The surface our binder covered was a stretch of helices, short strands and an extended loop, with hydrophobic side chains lying among charged ones. It belonged to a GvpL/GvpF family gas vesicle protein from Streptomyces, and the binder was an antibody Fv.

Here is the target: MTEVITYAYAVARDTDGVLEAELSGLPGVADAPVHLVHTRHCDDEVAAASPVPAQDFQEAALRTHLEDLDWLESVARAHHRVIEALAARTTVLPLRLATVVAA

And here is the starting design: VH: EVQLQESGPGLAKPSQTLSLTCSVTGSSITSDYWNWIRKFPGNKLEYMGYIDFDGFTFYNPSLKSQISITRDTSKNHYYLQLNSVTTEDTATYYCARDSEFIPVFDVWGTGTTVTVSS VL: DIVLTQSPASLPVSLGQRATISCRASKSLDATLIVRLHWYQQKPGQPPKPLIYLTSRLASGVPARFSGSGSGTDFTLNIHPVEEEDAATYYCQHNVFVITTFGGGTKLEIK

The predicted pose of the binder on its target:
């Protein structure tokens, strides 16, 4: 019953294969773990993402939250923390706050 | 209340480094995101990059070998440096603020036009 | 690497009529739940200002005669009725990345 969907932070380059270890223990949005997913286009290109509760991040919930400045502020701290952790190690192309992959 | 104003040389010669300043009043550049955007003759807009409240920079990949964005928090200014310019860098240059909470650039400077010609 | 193509490049319109401006994306923008397609208005000698965000939401202070719609690859800005103050260039933008893409612009002219 508790389904997850994908919250995306950034696209980054992982030429050394060490980014996953650098993200170990870093809490993401909704206190979720942060994972790397290889993109289909390039072997050293990864997306940083977290599994988040669908109930809170599905389209109807997300549209309500995007008008809620308190919710946005709480999510922004985690989002920014992940981007900074990546940017300290590699070239990063950040995604906008509250970017959720469609099913 | 928040105001941004660009300043720069107006003219540059090919192969020179272009240096622009954005002066910010009404808000500290140690909050939010501080961007550079340019408009070419023919009205095309190009996003160039930003410096954030912690001093991290992110650049449009098409410009990464030319561009540098820096700041001076004591003056509340941030800067654009564009190396090795050509006539194709002739544009009106804007500085702009982006907050995470509104998904658009909400405050812009008035723009400064730079012409690159021999 | 999404290209936004606006049409028409120039749009003459009579006062009181409807203006319809198109923005077409080179790929569908449906990969994310919330489509991040926005519109800006720029009058001569002024910087751009936000008009519509997230496809259809009016920015603060924008009159209701502006509206936005669309999905997939095809997005539309409508102005009805057109007033003299609407003479401007209109840009669409897609910013799923912070480092973002603009359309080529549409110049609205009052006949």

Residues were numbered sequentially along each chain, without an antibody numbering scheme. Every structure and binding outcome came from computation; none was measured.

## Heavy-chain Y33D

Our first mutation, heavy-chain Y33D, was predicted to leave the binder holding the target far less tightly. This CDR-H1 tyrosine had no steady target contact, and the mutant could not be placed reliably, so contacts did not explain the loss. Perhaps the ring supported neighbouring loops.

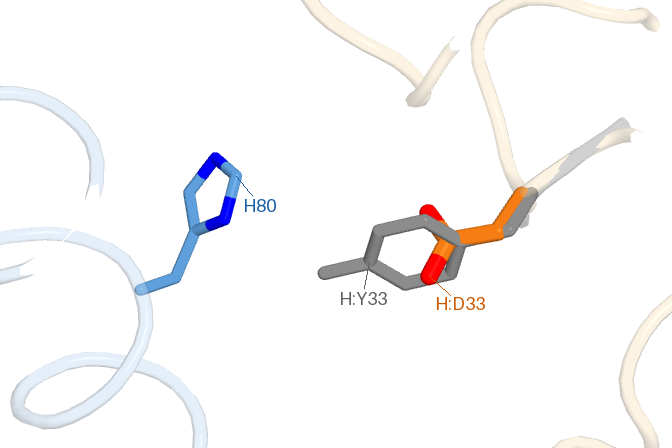
Heavy-chain Y33D overlaid on the earlier pose near target His80, with the old side chain gray, the new one orange and the target blue. In every panel, a dashed line is a polar contact in that particular model; the description keeps to bonds found in a majority of the models.

## Light-chain D30M

The light-chain D30M mutant was expected to bind far less avidly than the starting design. The aspartate, in CDR-L1, only grazed target Ala102, and with methionine the binding arrangement became uncertain. A short polar residue may have suited the loop's shape better.

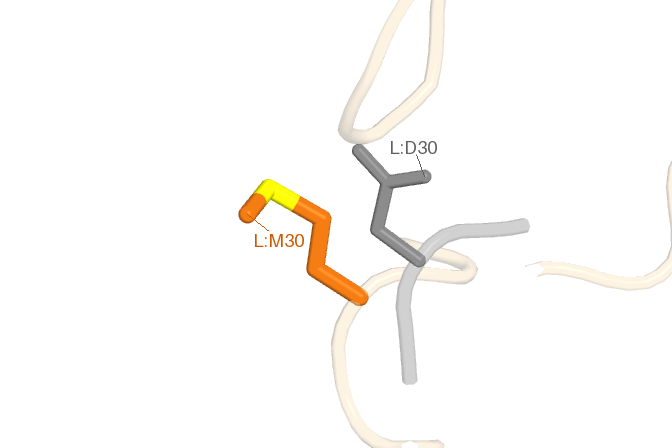
Light-chain D30M, with no target residue near enough to draw.

## Heavy-chain F58W/S99Q/F101E and light-chain I34Q

After heavy-chain F58W/S99Q/F101E with light-chain I34Q, predicted affinity fell. On the heavy chain, Phe58 had rested against target Ile83, Ala87 and Pro94, Ser99 had brushed Arg96, and Phe101 had met Leu69 and Leu72. Light-chain Ile34 had lain against target Leu62 and Arg63. No dependable complex emerged. Polar groups facing leucines may have been costly, but we could not blame any single mutation.

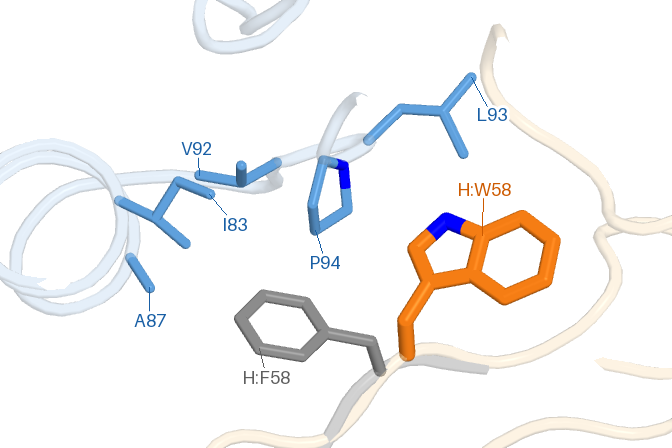
Heavy-chain F58W on the earlier pose, with target Ile83, Ala87 and Pro94.

## Heavy-chain F56P

Heavy-chain F56P left the binder with a much looser computed grip. The CDR-H2 phenylalanine had leaned on target Glu84, while the proline's contacts remained unresolved. Proline both removes the aromatic surface and restricts the backbone, and either could have mattered.

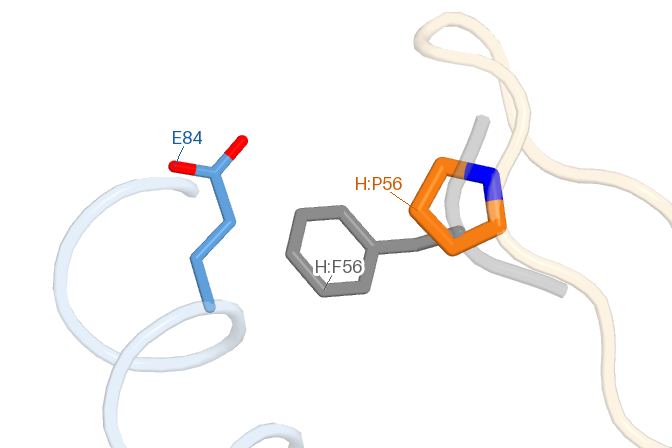
Heavy-chain F56P beside target Glu84.

## Light-chain R36I

The light-chain R36I mutant was predicted to bind much more weakly than the start. The arginine had pressed against target Arg96, like charge beside like, but it had also hydrogen-bonded to the backbone of target Leu97 and Ala98. Isoleucine's side chain cannot make those bonds, and the mutant found no convincing fit. I would infer that the bonds outweighed the repulsion.

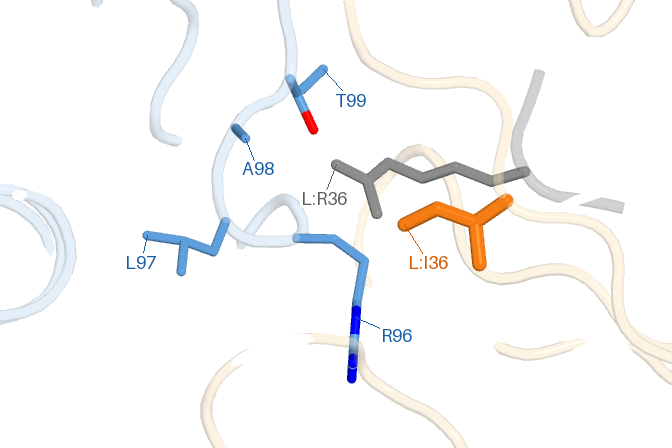
Light-chain R36I on the earlier pose, with target Arg96 through Thr99.

## Heavy-chain F53V

Computed affinity after heavy-chain F53V dropped sharply. This CDR-H2 ring had sat against target His80, on a helix. Valine was plausibly too short to reach it, though the mutant's model was too uncertain to show that.

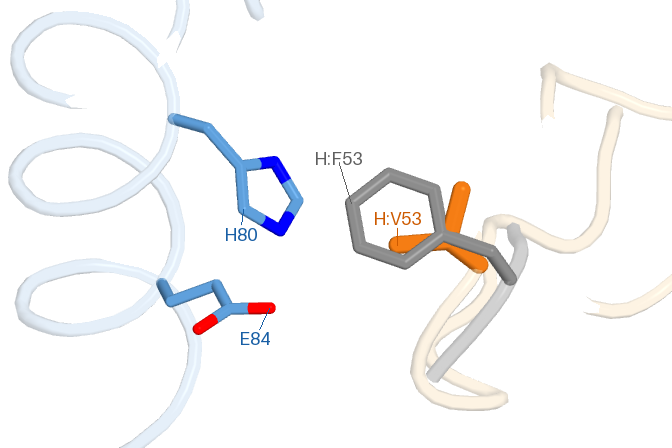
Heavy-chain F53V on the earlier pose, with target His80 and Glu84.

## Heavy-chain Y50E/D52W/F58D and light-chain F97Y

Heavy-chain Y50E/D52W/F58D with light-chain F97Y was expected to loosen binding. Heavy-chain Tyr50 and Asp52 had only skimmed target Pro94 and His80, respectively. Heavy-chain Phe58 had covered its hydrophobic patch, and light-chain Phe97 had met target Val11, Leu93 and Leu95. An aspartate on that patch was one suspect, but the mutations came together and gave no trustworthy structure. We still had the starting design.

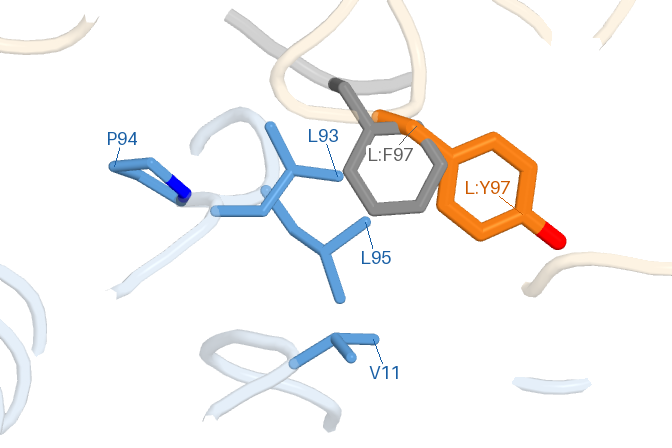
Light-chain F97Y on the earlier pose, with target Val11, Leu93, Pro94 and Leu95.

## Light-chain D30N

The light-chain D30N mutant was predicted to bind more avidly, and it became the best design so far. Asparagine grazed target Ala102 just as aspartate had, so that contact offered no explanation. Set beside methionine, it suggested that losing the charge helped provided the residue stayed small and polar.

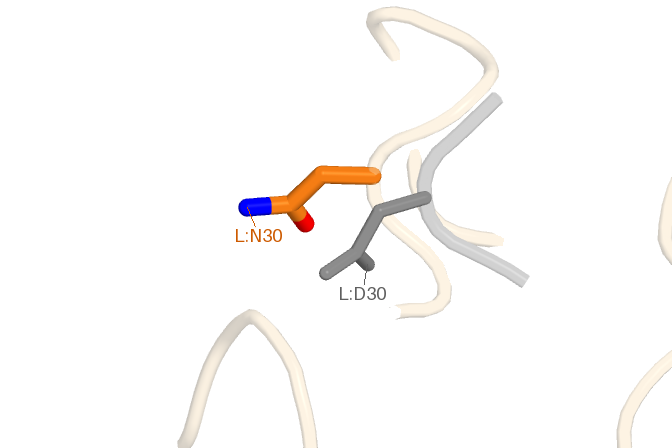
Light-chain D30N, with no target residue within drawing distance.

## Heavy-chain F56Y

With heavy-chain F56Y, modelled affinity was greatly reduced. In the design carrying light-chain D30N, this phenylalanine nestled against target Ile83, Ala87 and Pro94; tyrosine instead met His80, Ile83 and Glu84. Elsewhere, light-chain Val98 gained a backbone hydrogen bond to target Arg96, and light-chain Ile34 lost contact with target Arg63. The added hydroxyl may have drawn the ring off the hydrophobic patch toward more polar neighbours.

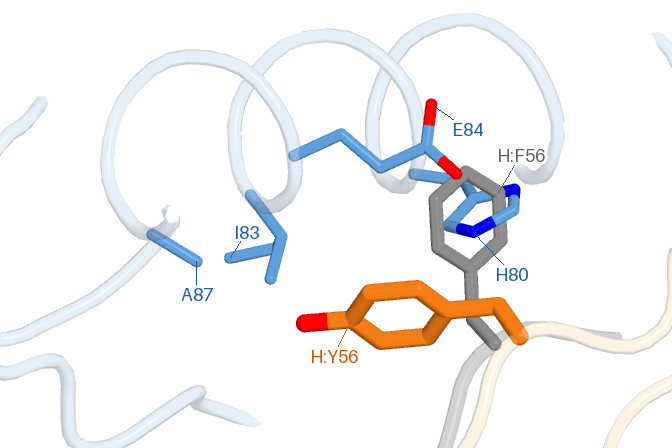
Heavy-chain F56Y, the old binder laid onto the new pose, with target His80, Ile83, Glu84 and Ala87.

## Light-chain N30W

Light-chain N30W was computed to leave binding far weaker than in the best design so far. Asparagine had scarcely reached target Ala102, and the tryptophan mutant had no clear placement. As with methionine, a large hydrophobic side chain seemed ill suited to this loop position.

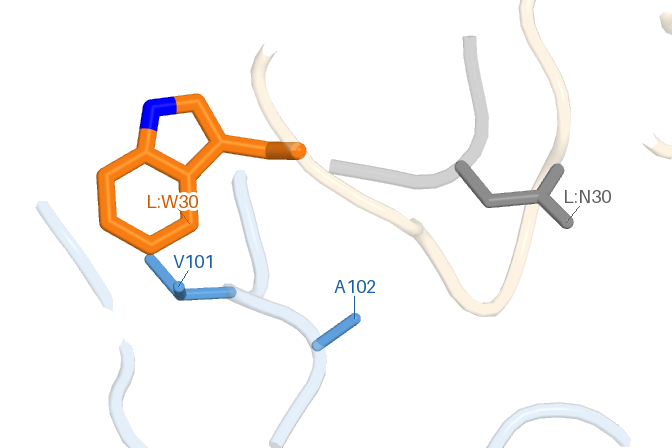
Light-chain N30W on the earlier pose, with target Val101 and Ala102.

## Light-chain F97K

The light-chain F97K mutant was expected to bind far less avidly. In the best design so far, this CDR-L3 ring lay against target Leu95 and Thr99. We could not locate the lysine with confidence, but it presumably gave up that packing while bringing positive charge toward the loop carrying target Arg96.

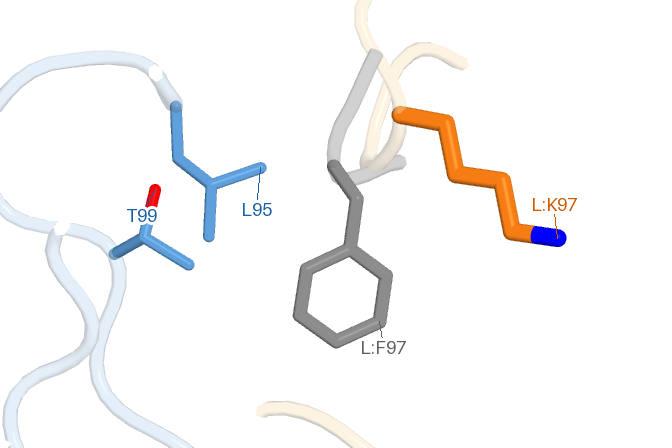
Light-chain F97K on the earlier pose, with target Leu95 and Thr99.

## Heavy-chain Y33W

Predicted affinity after heavy-chain Y33W fell steeply. By now the tyrosine rested against target Arg96, as aromatic rings often do with arginine. Tryptophan yielded no reliable complex. Since aspartate had also fared badly, the position may have needed a ring of about tyrosine's size.

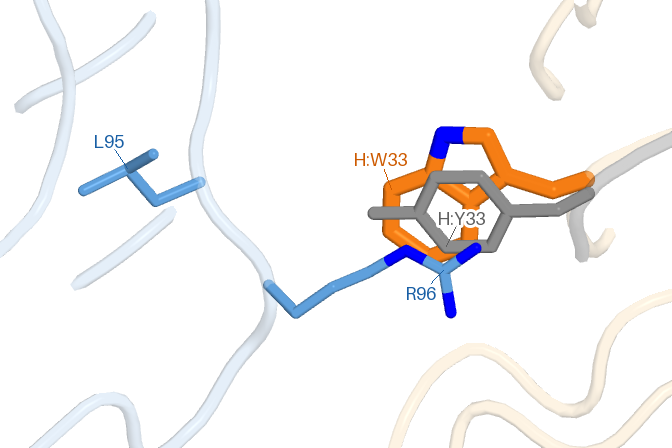
Heavy-chain Y33W on the earlier pose, with target Leu95 and Arg96.

## Light-chain L33V

Light-chain L33V was predicted to tighten binding, and it was carried forward. The CDR-L1 leucine had touched target Gln58, Glu59, Val100 and Ala102. Valine let go of Ala102 but kept the rest, including a backbone-to-backbone hydrogen bond with target Val100. No new contact explained the gain. Valine favors an extended backbone, which may have steadied that pairing.

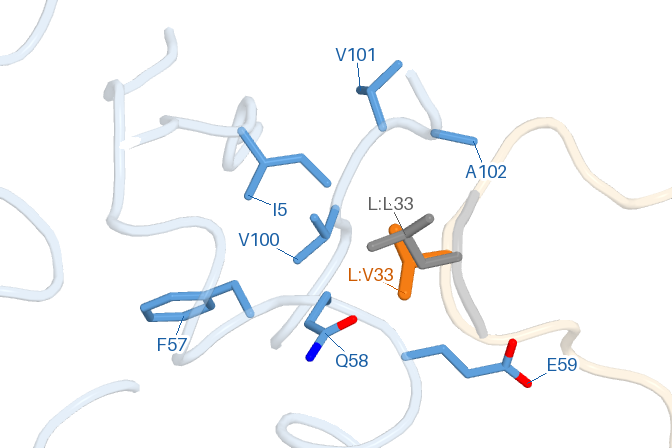
Light-chain L33V among target residues including Gln58, Glu59, Val100 and Ala102.

## Light-chain T32V/V33K/L54Q/S56Y

The light-chain T32V/V33K/L54Q/S56Y mutant was modelled as binding much less avidly than the best design so far. Light-chain Thr32 had brushed target Thr99, Val100 and Ala102, next to the valine we just discussed. In CDR-L2, the backbone of light-chain Leu54 had hydrogen-bonded to target Arg63, which light-chain Ser56 just reached. Lysine may have upset the backbone pairing, but without a credible structure or separate mutants, the cause stayed open.

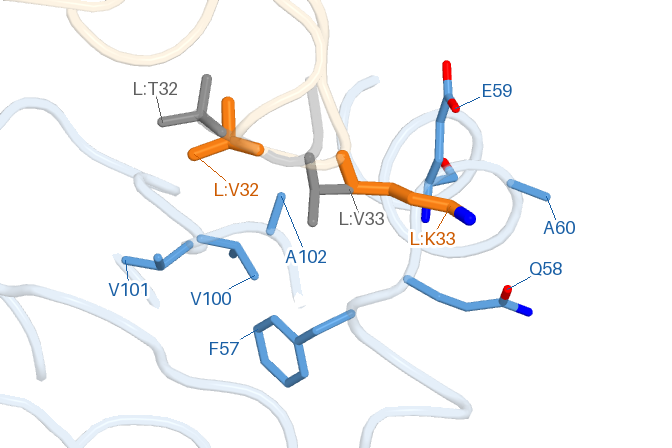
Light-chain T32V/V33K on the earlier pose, with target Gln58, Glu59, Val100 and Ala102.

## Heavy-chain E100Y and light-chain T32I/I34D/L54Y

After heavy-chain E100Y with light-chain T32I/I34D/L54Y, expected affinity was far lower. Heavy-chain Glu100, in CDR-H3, had hydrogen-bonded to target His80 and lain against Leu97. Light-chain Ile34 had contacted target Glu59, Leu62 and Arg63, while light-chain Thr32 and Leu54 sat as just described. The new contacts were uncertain. Losing the histidine bond, or placing an acid near target Glu59 and Leu62, could each have contributed.

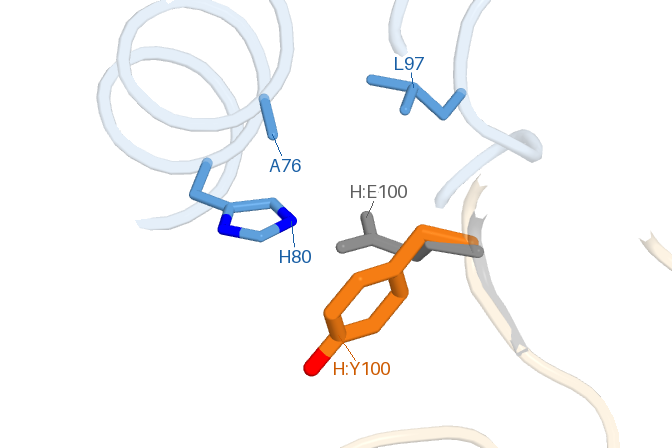
Heavy-chain E100Y on the earlier pose, with target Ala76, His80 and Leu97.

## Light-chain A31V/I34L/S56D/N95H

Light-chain A31V/I34L/S56D/N95H gave a tighter predicted hold, and this became the best design so far. Light-chain Val31 kept alanine's backbone hydrogen bond with target Ala102. Light-chain Leu34 stayed on target Leu62 but traded Glu59 and Arg63 for Leu66, a more hydrophobic partner. Where serine had hardly reached target Arg63, light-chain Asp56 formed a salt bridge, and where asparagine had skimmed target Arg96, light-chain His95 packed against it.

Nearby, light-chain Val33 picked up target Leu62, and light-chain Arg36 lost a hydrogen bond to target Thr99. Charge pairing and better packing both looked helpful, but the credit belonged to the set.

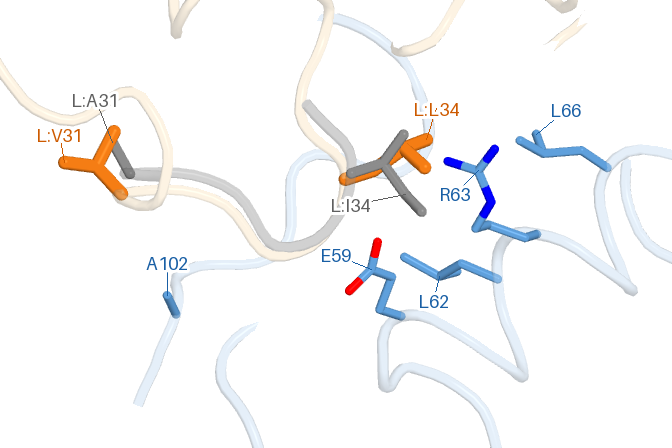
Light-chain A31V/I34L with target Glu59, Leu62, Arg63, Leu66 and Ala102.

## Light-chain L54F

The light-chain L54F mutant was expected to bind about as well as the best design so far, and it was not kept. Phenylalanine preserved the backbone hydrogen bond to target Arg63 and added packing against Leu66. Heavy-chain Phe101 also reached target Glu73, and light-chain Leu34 reached target Arg63. Notice that these extra contacts brought no clear predicted gain.

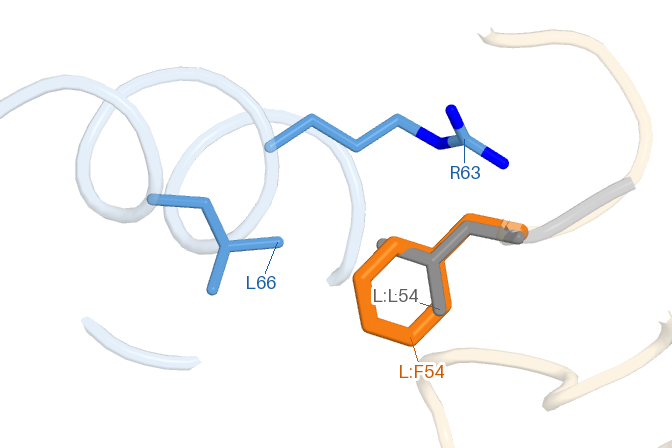
Light-chain L54F with target Arg63 and Leu66.

## What the predictions favored

The best design overall carried light-chain D30N/A31V/L33V/I34L/S56D/N95H and an unchanged heavy chain. Its interface was modelled with confidence, and it was predicted to bind far better than the start.

Here is that design: VH: EVQLQESGPGLAKPSQTLSLTCSVTGSSITSDYWNWIRKFPGNKLEYMGYIDFDGFTFYNPSLKSQISITRDTSKNHYYLQLNSVTTEDTATYYCARDSEFIPVFDVWGTGTTVTVSS VL: DIVLTQSPASLPVSLGQRATISCRASKSLNVTVLVRLHWYQQKPGQPPKPLIYLTDRLASGVPARFSGSGSGTDFTLNIHPVEEEDAATYYCQHHVFVITTFGGGTKLEIK

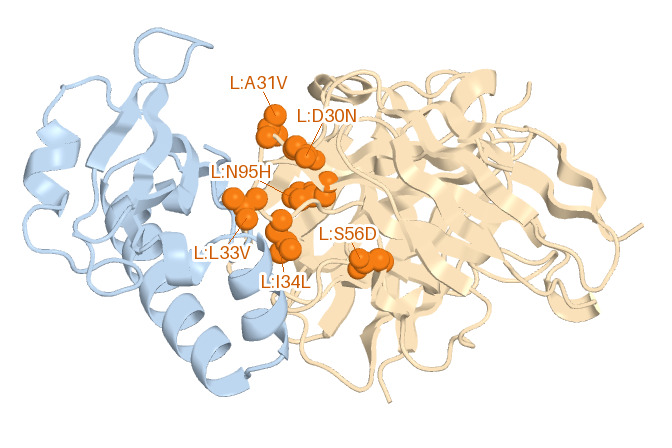
The whole final complex, with the target pale blue, the binder pale orange and the side chains that differ from the start as orange spheres.

So what did this target want? On the heavy chain, the predictions favored keeping particular aromatics: Tyr33 against target Arg96, Phe53 against His80, and Phe56 on Ile83, Ala87 and Pro94. Heavy-chain Phe58 and Phe101 covered target leucines, while heavy-chain Asp98 and Glu100 paired with target Arg96 and His80, though none of these was tested alone.

On the light chain, they favored a small, neutral, polar residue at 30, valine at 33 along target Val100, Arg36 bonding to the target backbone, and Phe97 against target Leu95. As a group, they also favored light-chain Val31, Leu34 facing the target's helical leucines, Asp56 opposite target Arg63, and His95 against target Arg96.

They argued against bulk at light-chain position 30, against charged replacements for hydrophobic contacts, and against altering the rings at heavy-chain positions 33, 53 and 56, at the last of which even one added hydroxyl was costly.